Researcher: How does a nanobody grip a surface where greasy side chains lie among charges of both signs? That is the problem at this site, formed by helices and loops of a peptidoglycan binding-like domain-containing protein from Paracoccaceae.

The target is: MINRRNILISAPAALLCAHAATAQSAGVTVEEVRAVFEQRDRGTRMMAQRGLQGEGYYTGPIDGAWGPGTAEAYRKLIASPRYQRHASGWTWSREAQVIDTLLFLNSDAFL

The starting nanobody is: QVQLQESGGGLVQPGGSLRLSCAASGTSSISGSMGWYRQAPGKERELVASIYRNGFILYAESVEGRFTISRDNVKNTLYLQMNSLKPEDTAMYYCRDKRTNSWGQGTQVTVSS

Computed backbone of the complex, before any changes:
Amino acid sequence: MINRRNILISAPAALLCAHAATAQSAGVTVEEVRAVFEQRDRGTRMMAQRGLQGEGYYTGPIDGAWGPGTAEAYRKLIASPRYQRHASGWTWSREAQVIDTLLFLNSDAFL
Amino acid sequence: QVQLQESGGGLVQPGGSLRLSCAASGTSSISGSMGWYRQAPGKERELVASIYRNGFILYAESVEGRFTISRDNVKNTLYLQMNSLKPEDTAMYYCRDKRTNSWGQGTQVTVSS
């Protein structure tokens, strides 16, 4: 893990990579995932919840509705070492990263 | 060596169609979670379409209804059928193996009158 605390808003570009990165505060947020989730059809939203359930992050209904359980599941996923190991190497657009996060547990990326 | 090689790009008029192929070789398999991405000059690489190990498919909103991702496990090849092409679809198109984070070299699609 090479992460810095999420308080760095305007850190100088000269900071050394050897100490930390701001991956968790600069990375995909639960609110960004919610926005994309709510834009998708019900089948996609339910598939996202099934991925969370199958990996133990979610115990609520598979109904395609964003509630506190879905939000907490993504918060735990995003904070997890499993997710961070994969997402730290992502260099494509933020929107594409949010989509990759939405269905991360439906992919074999985490394996 | 895991290798992905895209092909099928080219120059096409607006409204035209192209089919991109991504051939996997070595130990790579397209039966897992795969995606098509694209990058236009001066822009970040963006998602176009994903297909997951269980067969679930997701499209970027900008291409939904016009593009179709599919695969042929016998040929170990991923496809992107692109219909109703627009100048905004002009980009280098890449396939990605999501498990290994492996990429091909890309194939250029240019939509121009």

Modeller: It has to cover the nonpolar parts while giving the charges partners or access to water. The structures and effects we discuss come from a structure prediction model, not measurement, and real binding may differ. Numbering is sequential along each chain, without an antibody scheme. Each swap is made in the best binder so far, the incumbent, and judged against it.

Researcher: The binder's Leu58, in CDR2, rests against target Ile99. With glutamine in place of Leu58, would the complex be more or less stable?

Modeller: Far less stable, by prediction. Gln58 hydrogen-bonds to target Arg40, and binder Arg53 meets target Asp108, but the Ile99 contact goes. A polar bond probably cannot repay the lost nonpolar packing.

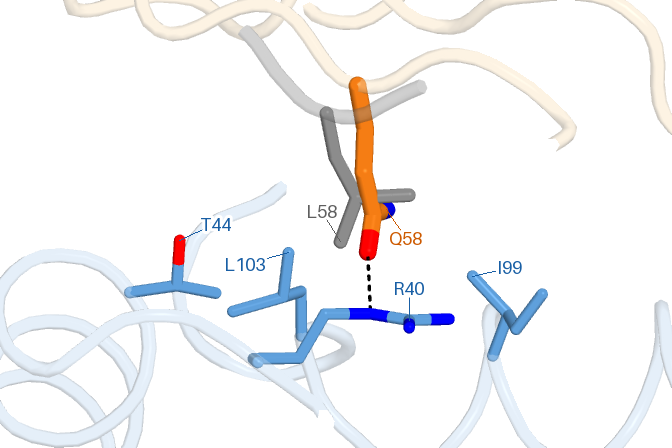
Glutamine (orange) in place of Leu58 (gray), with target Arg40, Thr44, Ile99 and Leu103 in blue. The close-ups each come from a single predicted structure, whose polar contacts are dashed; some don't hold up in repeat predictions, and the text doesn't count them.

Researcher: Tyr52, also in CDR2, lies against target Leu103 and Ser107. Does arginine in place of Tyr52 impair binding?

Modeller: Yes, predicted binding is severely impaired. No reliable arrangement of the complex emerges, so I can only suggest that a flexible, charged chain covers Leu103 poorly.

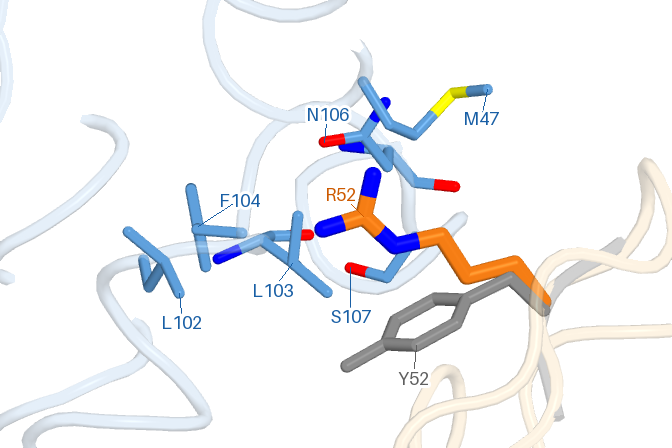
Arginine in place of Tyr52, laid onto the earlier pose, near target Leu103, Asn106 and Ser107.

Researcher: Lys98 in CDR3 forms a salt bridge with target Asp100. Should tyrosine in place of Lys98 be considered a downgrade?

Modeller: No, a predicted upgrade, and it becomes the incumbent. Tyr98 settles against target Ser107. Binder Phe56 trades target Leu103 for Gly43, binder Leu47 leaves target Ala96, and binder Ser33 drops a hydrogen bond to target Asp108. The lysine may be dispensable because binder Arg96 already pairs with Asp100.

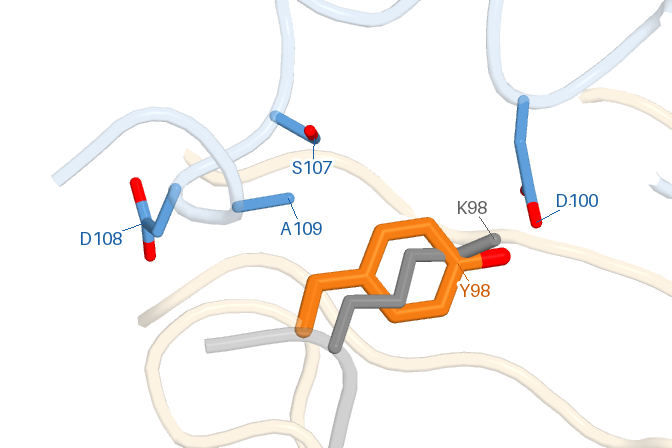
Tyrosine in place of Lys98, with target Asp100, Ser107, Asp108 and Ala109.

Researcher: Asn101 in CDR3 only grazes target Trp92. Does tyrosine in place of Asn101 reduce affinity?

Modeller: Yes, computed affinity seems to decrease. Tyr101 touches target His86, Trp92 and Ala109 and hydrogen-bonds to that histidine, so the added contacts do not explain the decline.

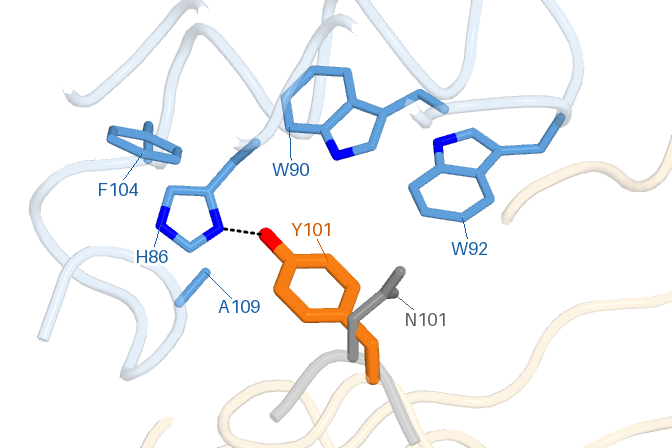
Tyrosine in place of Asn101, with target His86, Trp92 and Ala109.

Researcher: Ser33 in CDR1 sits against target Ser107, and its backbone hydrogen-bonds to target Asp108. Would aspartate in place of Ser33 make the complex more or less stable?

Modeller: Much less stable in the prediction, which cannot place the binder with confidence. Repulsion between the new carboxylate and Asp108 is a plausible cause.

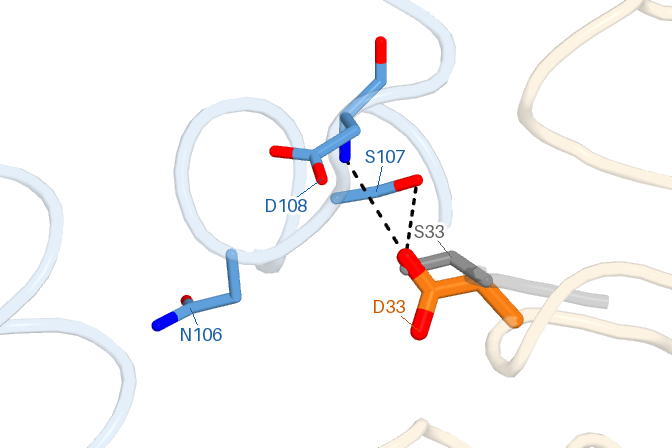
Aspartate in place of Ser33, with target Asn106, Ser107 and Asp108.

Researcher: In the incumbent carrying Tyr98, Tyr52 contacts target Leu103, Asn106 and Ser107. Does arginine in place of Tyr52 impair binding in this background?

Modeller: Yes, modelled binding suffers greatly, again without a trustworthy pose. The swap at 98 apparently does nothing to relieve the need for this ring.

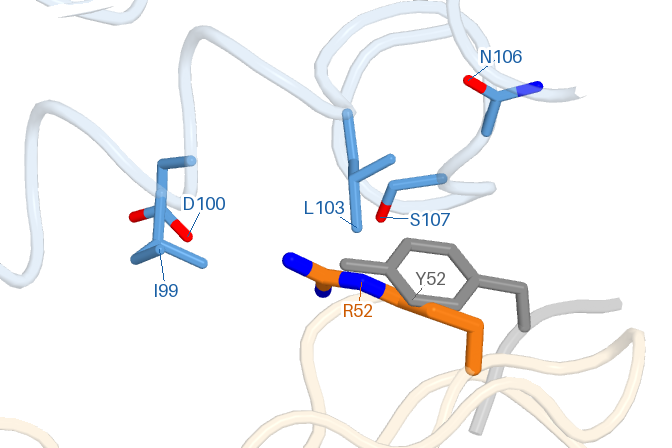
Arginine in place of Tyr52, with target Leu103, Asn106 and Ser107.

Researcher: Arg53 in CDR2 now makes a salt bridge with target Asp108. Is tryptophan in place of Arg53 a downgrade from the incumbent?

Modeller: Yes, a predicted downgrade. Trp53 hydrogen-bonds to the backbone of target Asn106, but the salt bridge is gone. Positive charge likely suits this acidic neighbourhood better.

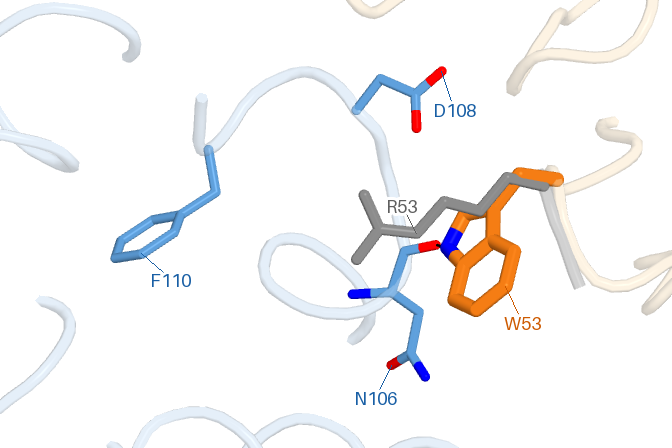
Tryptophan in place of Arg53, with target Asn106, Asp108 and Phe110.

Researcher: Arg96 in CDR3 leans on target Trp92 and forms a salt bridge with target Asp100. Does histidine in place of Arg96 reduce affinity?

Modeller: Yes, expected affinity falls sharply, and the binder's placement becomes uncertain. Histidine is shorter and mostly neutral, so it probably cannot maintain the pairing with Asp100.

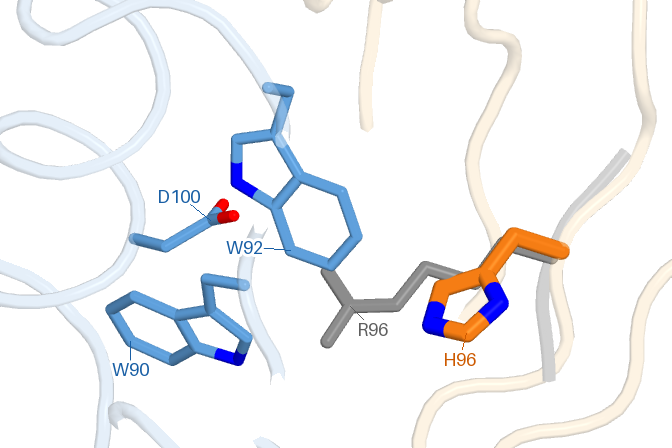
Histidine in place of Arg96, with target Trp90, Trp92 and Asp100.

Researcher: With glutamine in place of Arg96, beside the same target tryptophan and aspartate, would the complex be more or less stable?

Modeller: Far less stable as modelled, with no dependable pose to inspect. Glutamine can donate hydrogen bonds, which suggests that polarity alone cannot replace arginine's reach and flat, charged tip.

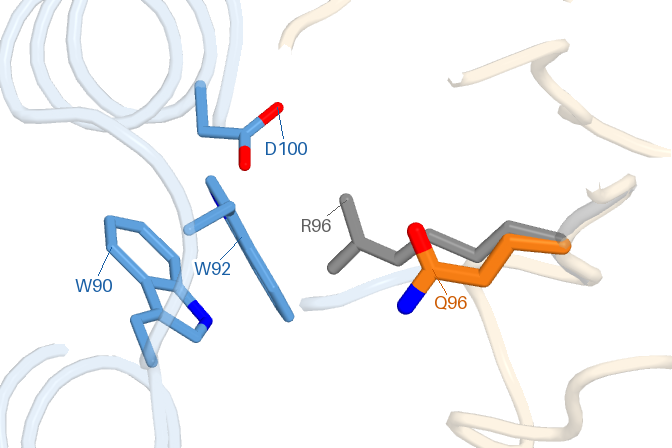
Glutamine in place of Arg96, laid onto the earlier pose, near target Trp90, Trp92 and Asp100.

Researcher: The incumbent's Leu58 only brushes target Thr44, Ile99 and Leu103. Does phenylalanine in place of Leu58 impair binding?

Modeller: No, it improves predicted binding and joins Tyr98 in the incumbent. Phe58 presses against those residues and target Arg40. Binder Leu47 regains target Ala96, binder Phe56 regains target Leu103, and binder Glu64 forms a salt bridge with Arg40. The ring seems to fill space that leucine leaves open.

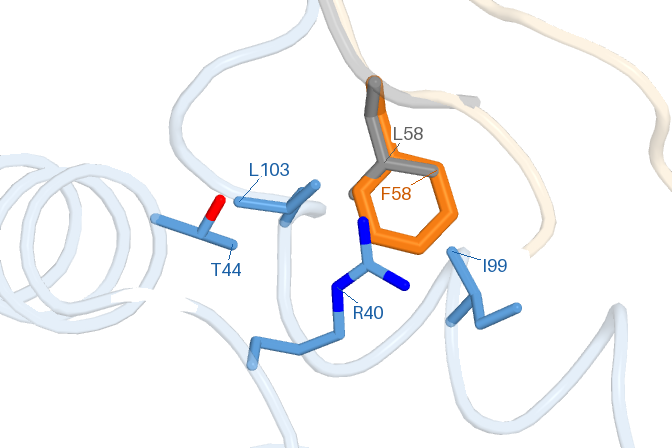
Phenylalanine in place of Leu58, with target Arg40, Thr44, Ile99 and Leu103.

Researcher: Binder Tyr52 still covers target Leu103, Asn106 and Ser107. Should isoleucine in place of Tyr52 count as a downgrade?

Modeller: Yes, a large one by prediction. Ile52 touches target Met47 and Asn106 but gives up Leu103 and Ser107, and binder Glu61 loses a salt bridge with target Arg40. Nonpolar character without the ring's shape appears insufficient.

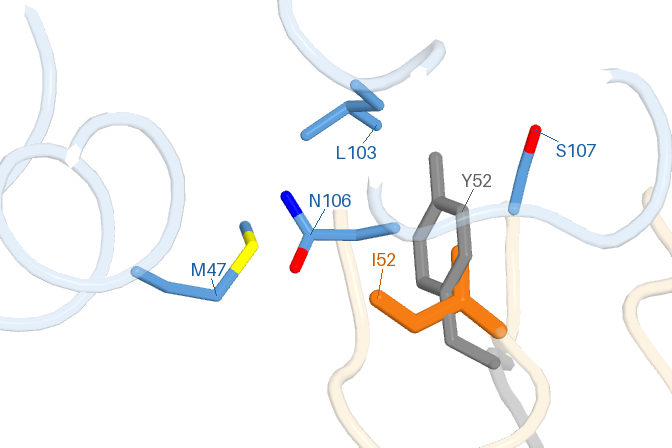
Isoleucine in place of Tyr52, with target Met47, Leu103, Asn106 and Ser107.

Researcher: Binder Phe58 nestles among target Arg40, Thr44, Ile99 and Leu103. Does methionine in place of Phe58 reduce affinity?

Modeller: Yes, computed affinity drops steeply. Met58 keeps all but Thr44. Target Arg40 loses its bonds to binder Glu64 and the Tyr59 backbone, and binder Arg45 loses a backbone hydrogen bond to target Ser93. A flexible chain may brace this region less well than a ring.

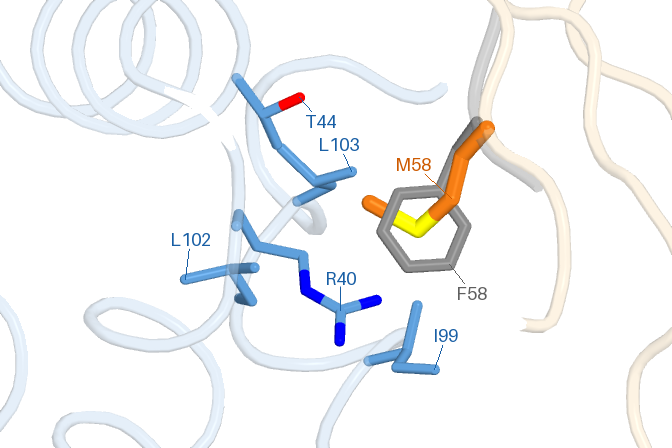
Methionine in place of Phe58, with target Arg40, Thr44, Ile99 and Leu103.

Researcher: Would glutamine in place of Tyr52, the ring over target Leu103, Asn106 and Ser107, leave the complex more or less stable?

Modeller: Much less stable, the prediction says. Gln52 hardly reaches those residues. Binder Phe58 leaves target Thr44, and the binder also loses Glu61's salt bridge and a backbone hydrogen bond from Arg45. Glutamine presumably offers too little flat surface.

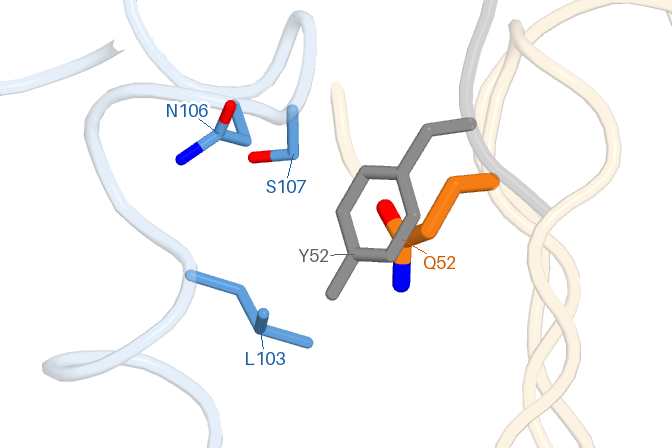
Glutamine in place of Tyr52, with target Leu103, Asn106 and Ser107.

Researcher: Phe56 in CDR2 lies across target Thr44, Met47 and Leu103. Does leucine in place of Phe56 impair binding?

Modeller: Yes, predicted binding is impaired. Leu56 keeps Thr44 and Leu103 but misses Met47, perhaps because it is too small to span the patch. The binder also loses Phe58's contact with target Thr44, Glu64's salt bridge and a backbone hydrogen bond from Arg45.

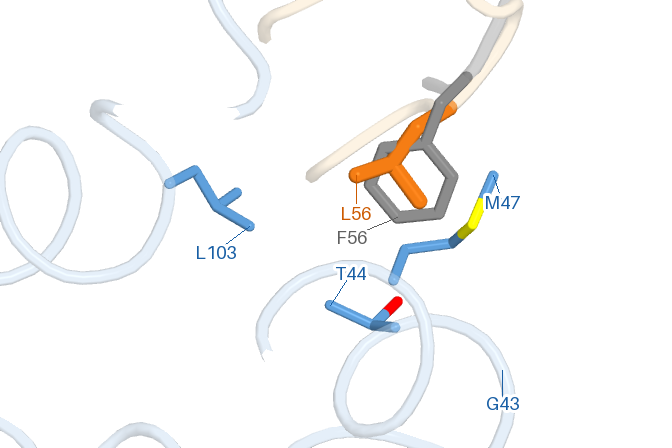
Leucine in place of Phe56, with target Gly43, Thr44, Met47 and Leu103.

Researcher: Is histidine in place of Phe58, whose ring meets target Arg40, Thr44, Ile99 and Leu103, a downgrade?

Modeller: Yes, a severe downgrade as modelled. His58 retains only Ile99. Binder Phe56 shifts from target Leu103 to Gly43, and binder Tyr59 and Glu64 release target Arg40. This ring is probably too small and polar.

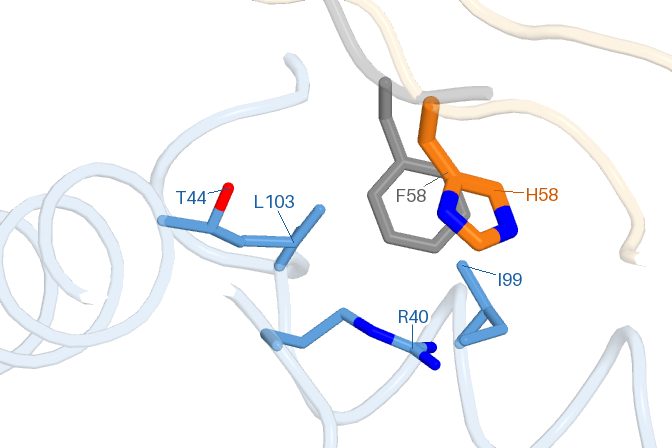
Histidine in place of Phe58, with target Arg40, Thr44, Ile99 and Leu103.

Researcher: Tyr59 in CDR2 hydrogen-bonds through its backbone to target Arg40. Does phenylalanine in place of Tyr59 reduce affinity?

Modeller: No, predicted affinity seems steady, and the incumbent keeps tyrosine. Phe59 makes the same backbone bond, so the hydroxyl likely contributes little.

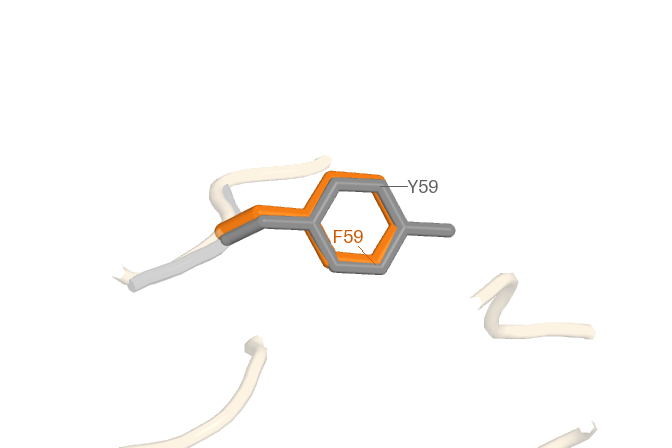
Phenylalanine in place of Tyr59, with no target residue near enough to draw.

Researcher: Gly32 in CDR1 makes only glancing contact with target Asp108. With arginine in place of Gly32, would the complex be more or less stable?

Modeller: More stable by prediction, and Arg32 enters the incumbent. It too merely skims Asp108, so direct contacts do not account for the gain. Longer-range charge attraction is one possibility.

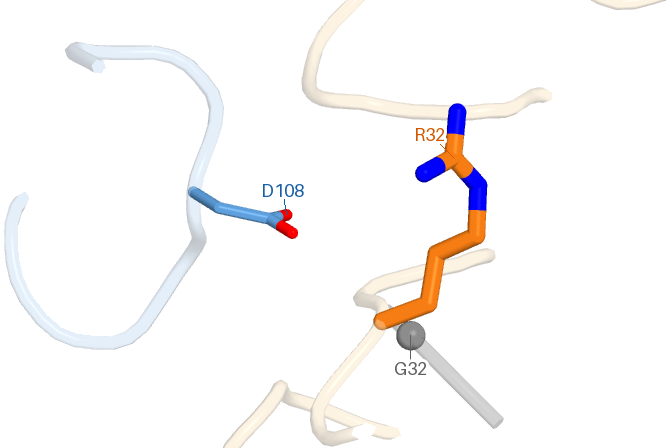
Arginine in place of Gly32, with target Asp108.

Researcher: Binder Arg96 still engages target Trp92 and Asp100. Does valine in place of Arg96 impair binding?

Modeller: Yes, expected binding is greatly impaired. Val96 makes no consistent contact with the target, presumably being too short for the tryptophan and having no charge for the aspartate.

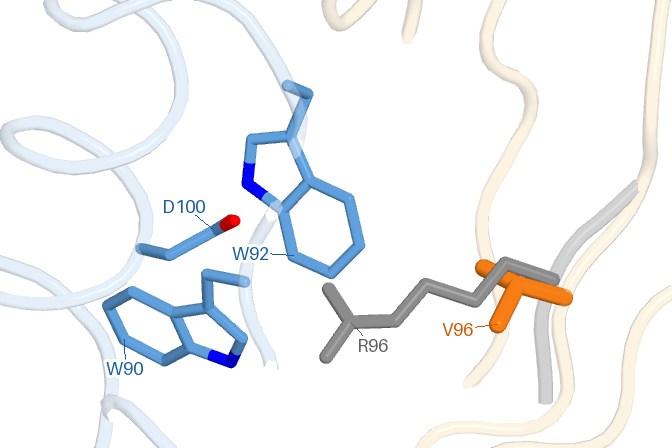
Valine in place of Arg96, with target Trp90, Trp92 and Asp100.

Researcher: Binder Phe56 still spans target Thr44, Met47 and Leu103. Should isoleucine in place of Phe56 be considered a downgrade?

Modeller: Yes, a predicted downgrade. Ile56 touches target Met47 and Asn106, and binder Asn54 also reaches Met47. But binder Phe58 leaves target Thr44, and binder Arg45 loses a backbone hydrogen bond to target Ser93. Like leucine, isoleucine seems to cover only part of the patch.

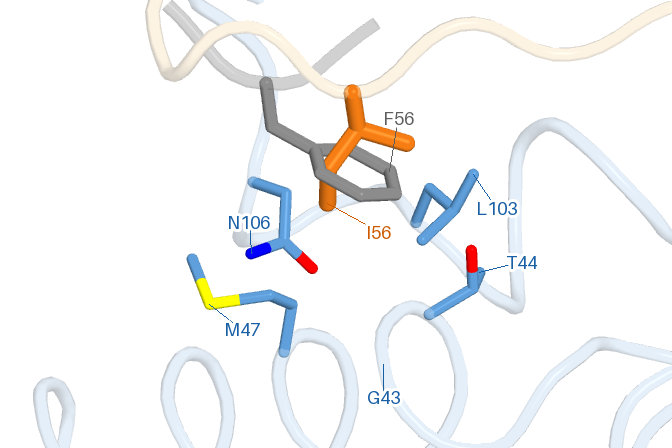
Isoleucine in place of Phe56, with target Thr44, Met47, Leu103 and Asn106.

Researcher: Which design is best overall?

Modeller: The one with tyrosine in place of Lys98, phenylalanine in place of Leu58 and arginine in place of Gly32. It is predicted to be far better than the start, with a confidently modelled interface.

Its sequence is: QVQLQESGGGLVQPGGSLRLSCAASGTSSISRSMGWYRQAPGKERELVASIYRNGFIFYAESVEGRFTISRDNVKNTLYLQMNSLKPEDTAMYYCRDYRTNSWGQGTQVTVSS

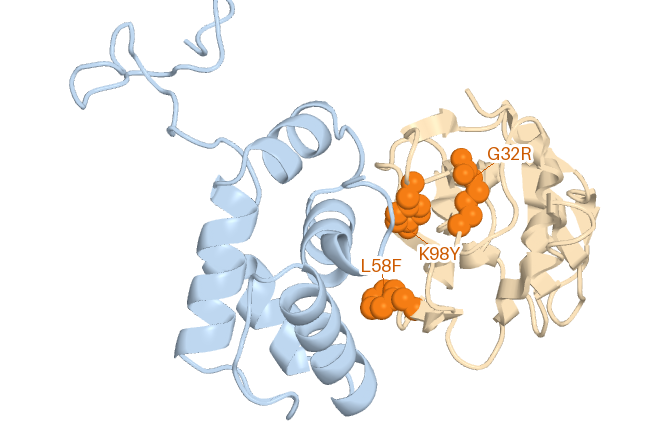
The final complex, target pale blue and binder pale orange, with the swapped side chains Arg32, Phe58 and Tyr98 as orange spheres.

Researcher: What does this target want from a binder?

Modeller: The predictions favor broad aromatic side chains in CDR2: Tyr52 over target Leu103, Asn106 and Ser107, Phe56 across target Thr44, Met47 and Leu103, and Phe58 among target Arg40, Thr44, Ile99 and Leu103. They also favor binder Arg96 against target Trp92 and Asp100. The binder's framework residues Tyr37, Arg45 and Trp103 surround that tryptophan too, though no swap tests them.

Around target Ser107 and Asp108, the preferred binder has serine at 33, tyrosine at 98 and arginine at 32 and 53, although Arg53's salt bridge in the final model is to target Glu55.

The predictions argue against an acid at 33, smaller or nonaromatic replacements at 52, 56 and 58, and a shorter, neutral side chain at 96. Nor do they reward bulk merely for adding contacts, as tyrosine at 101 shows. They favor rings that fit the nonpolar patch and arginines near the target's acids.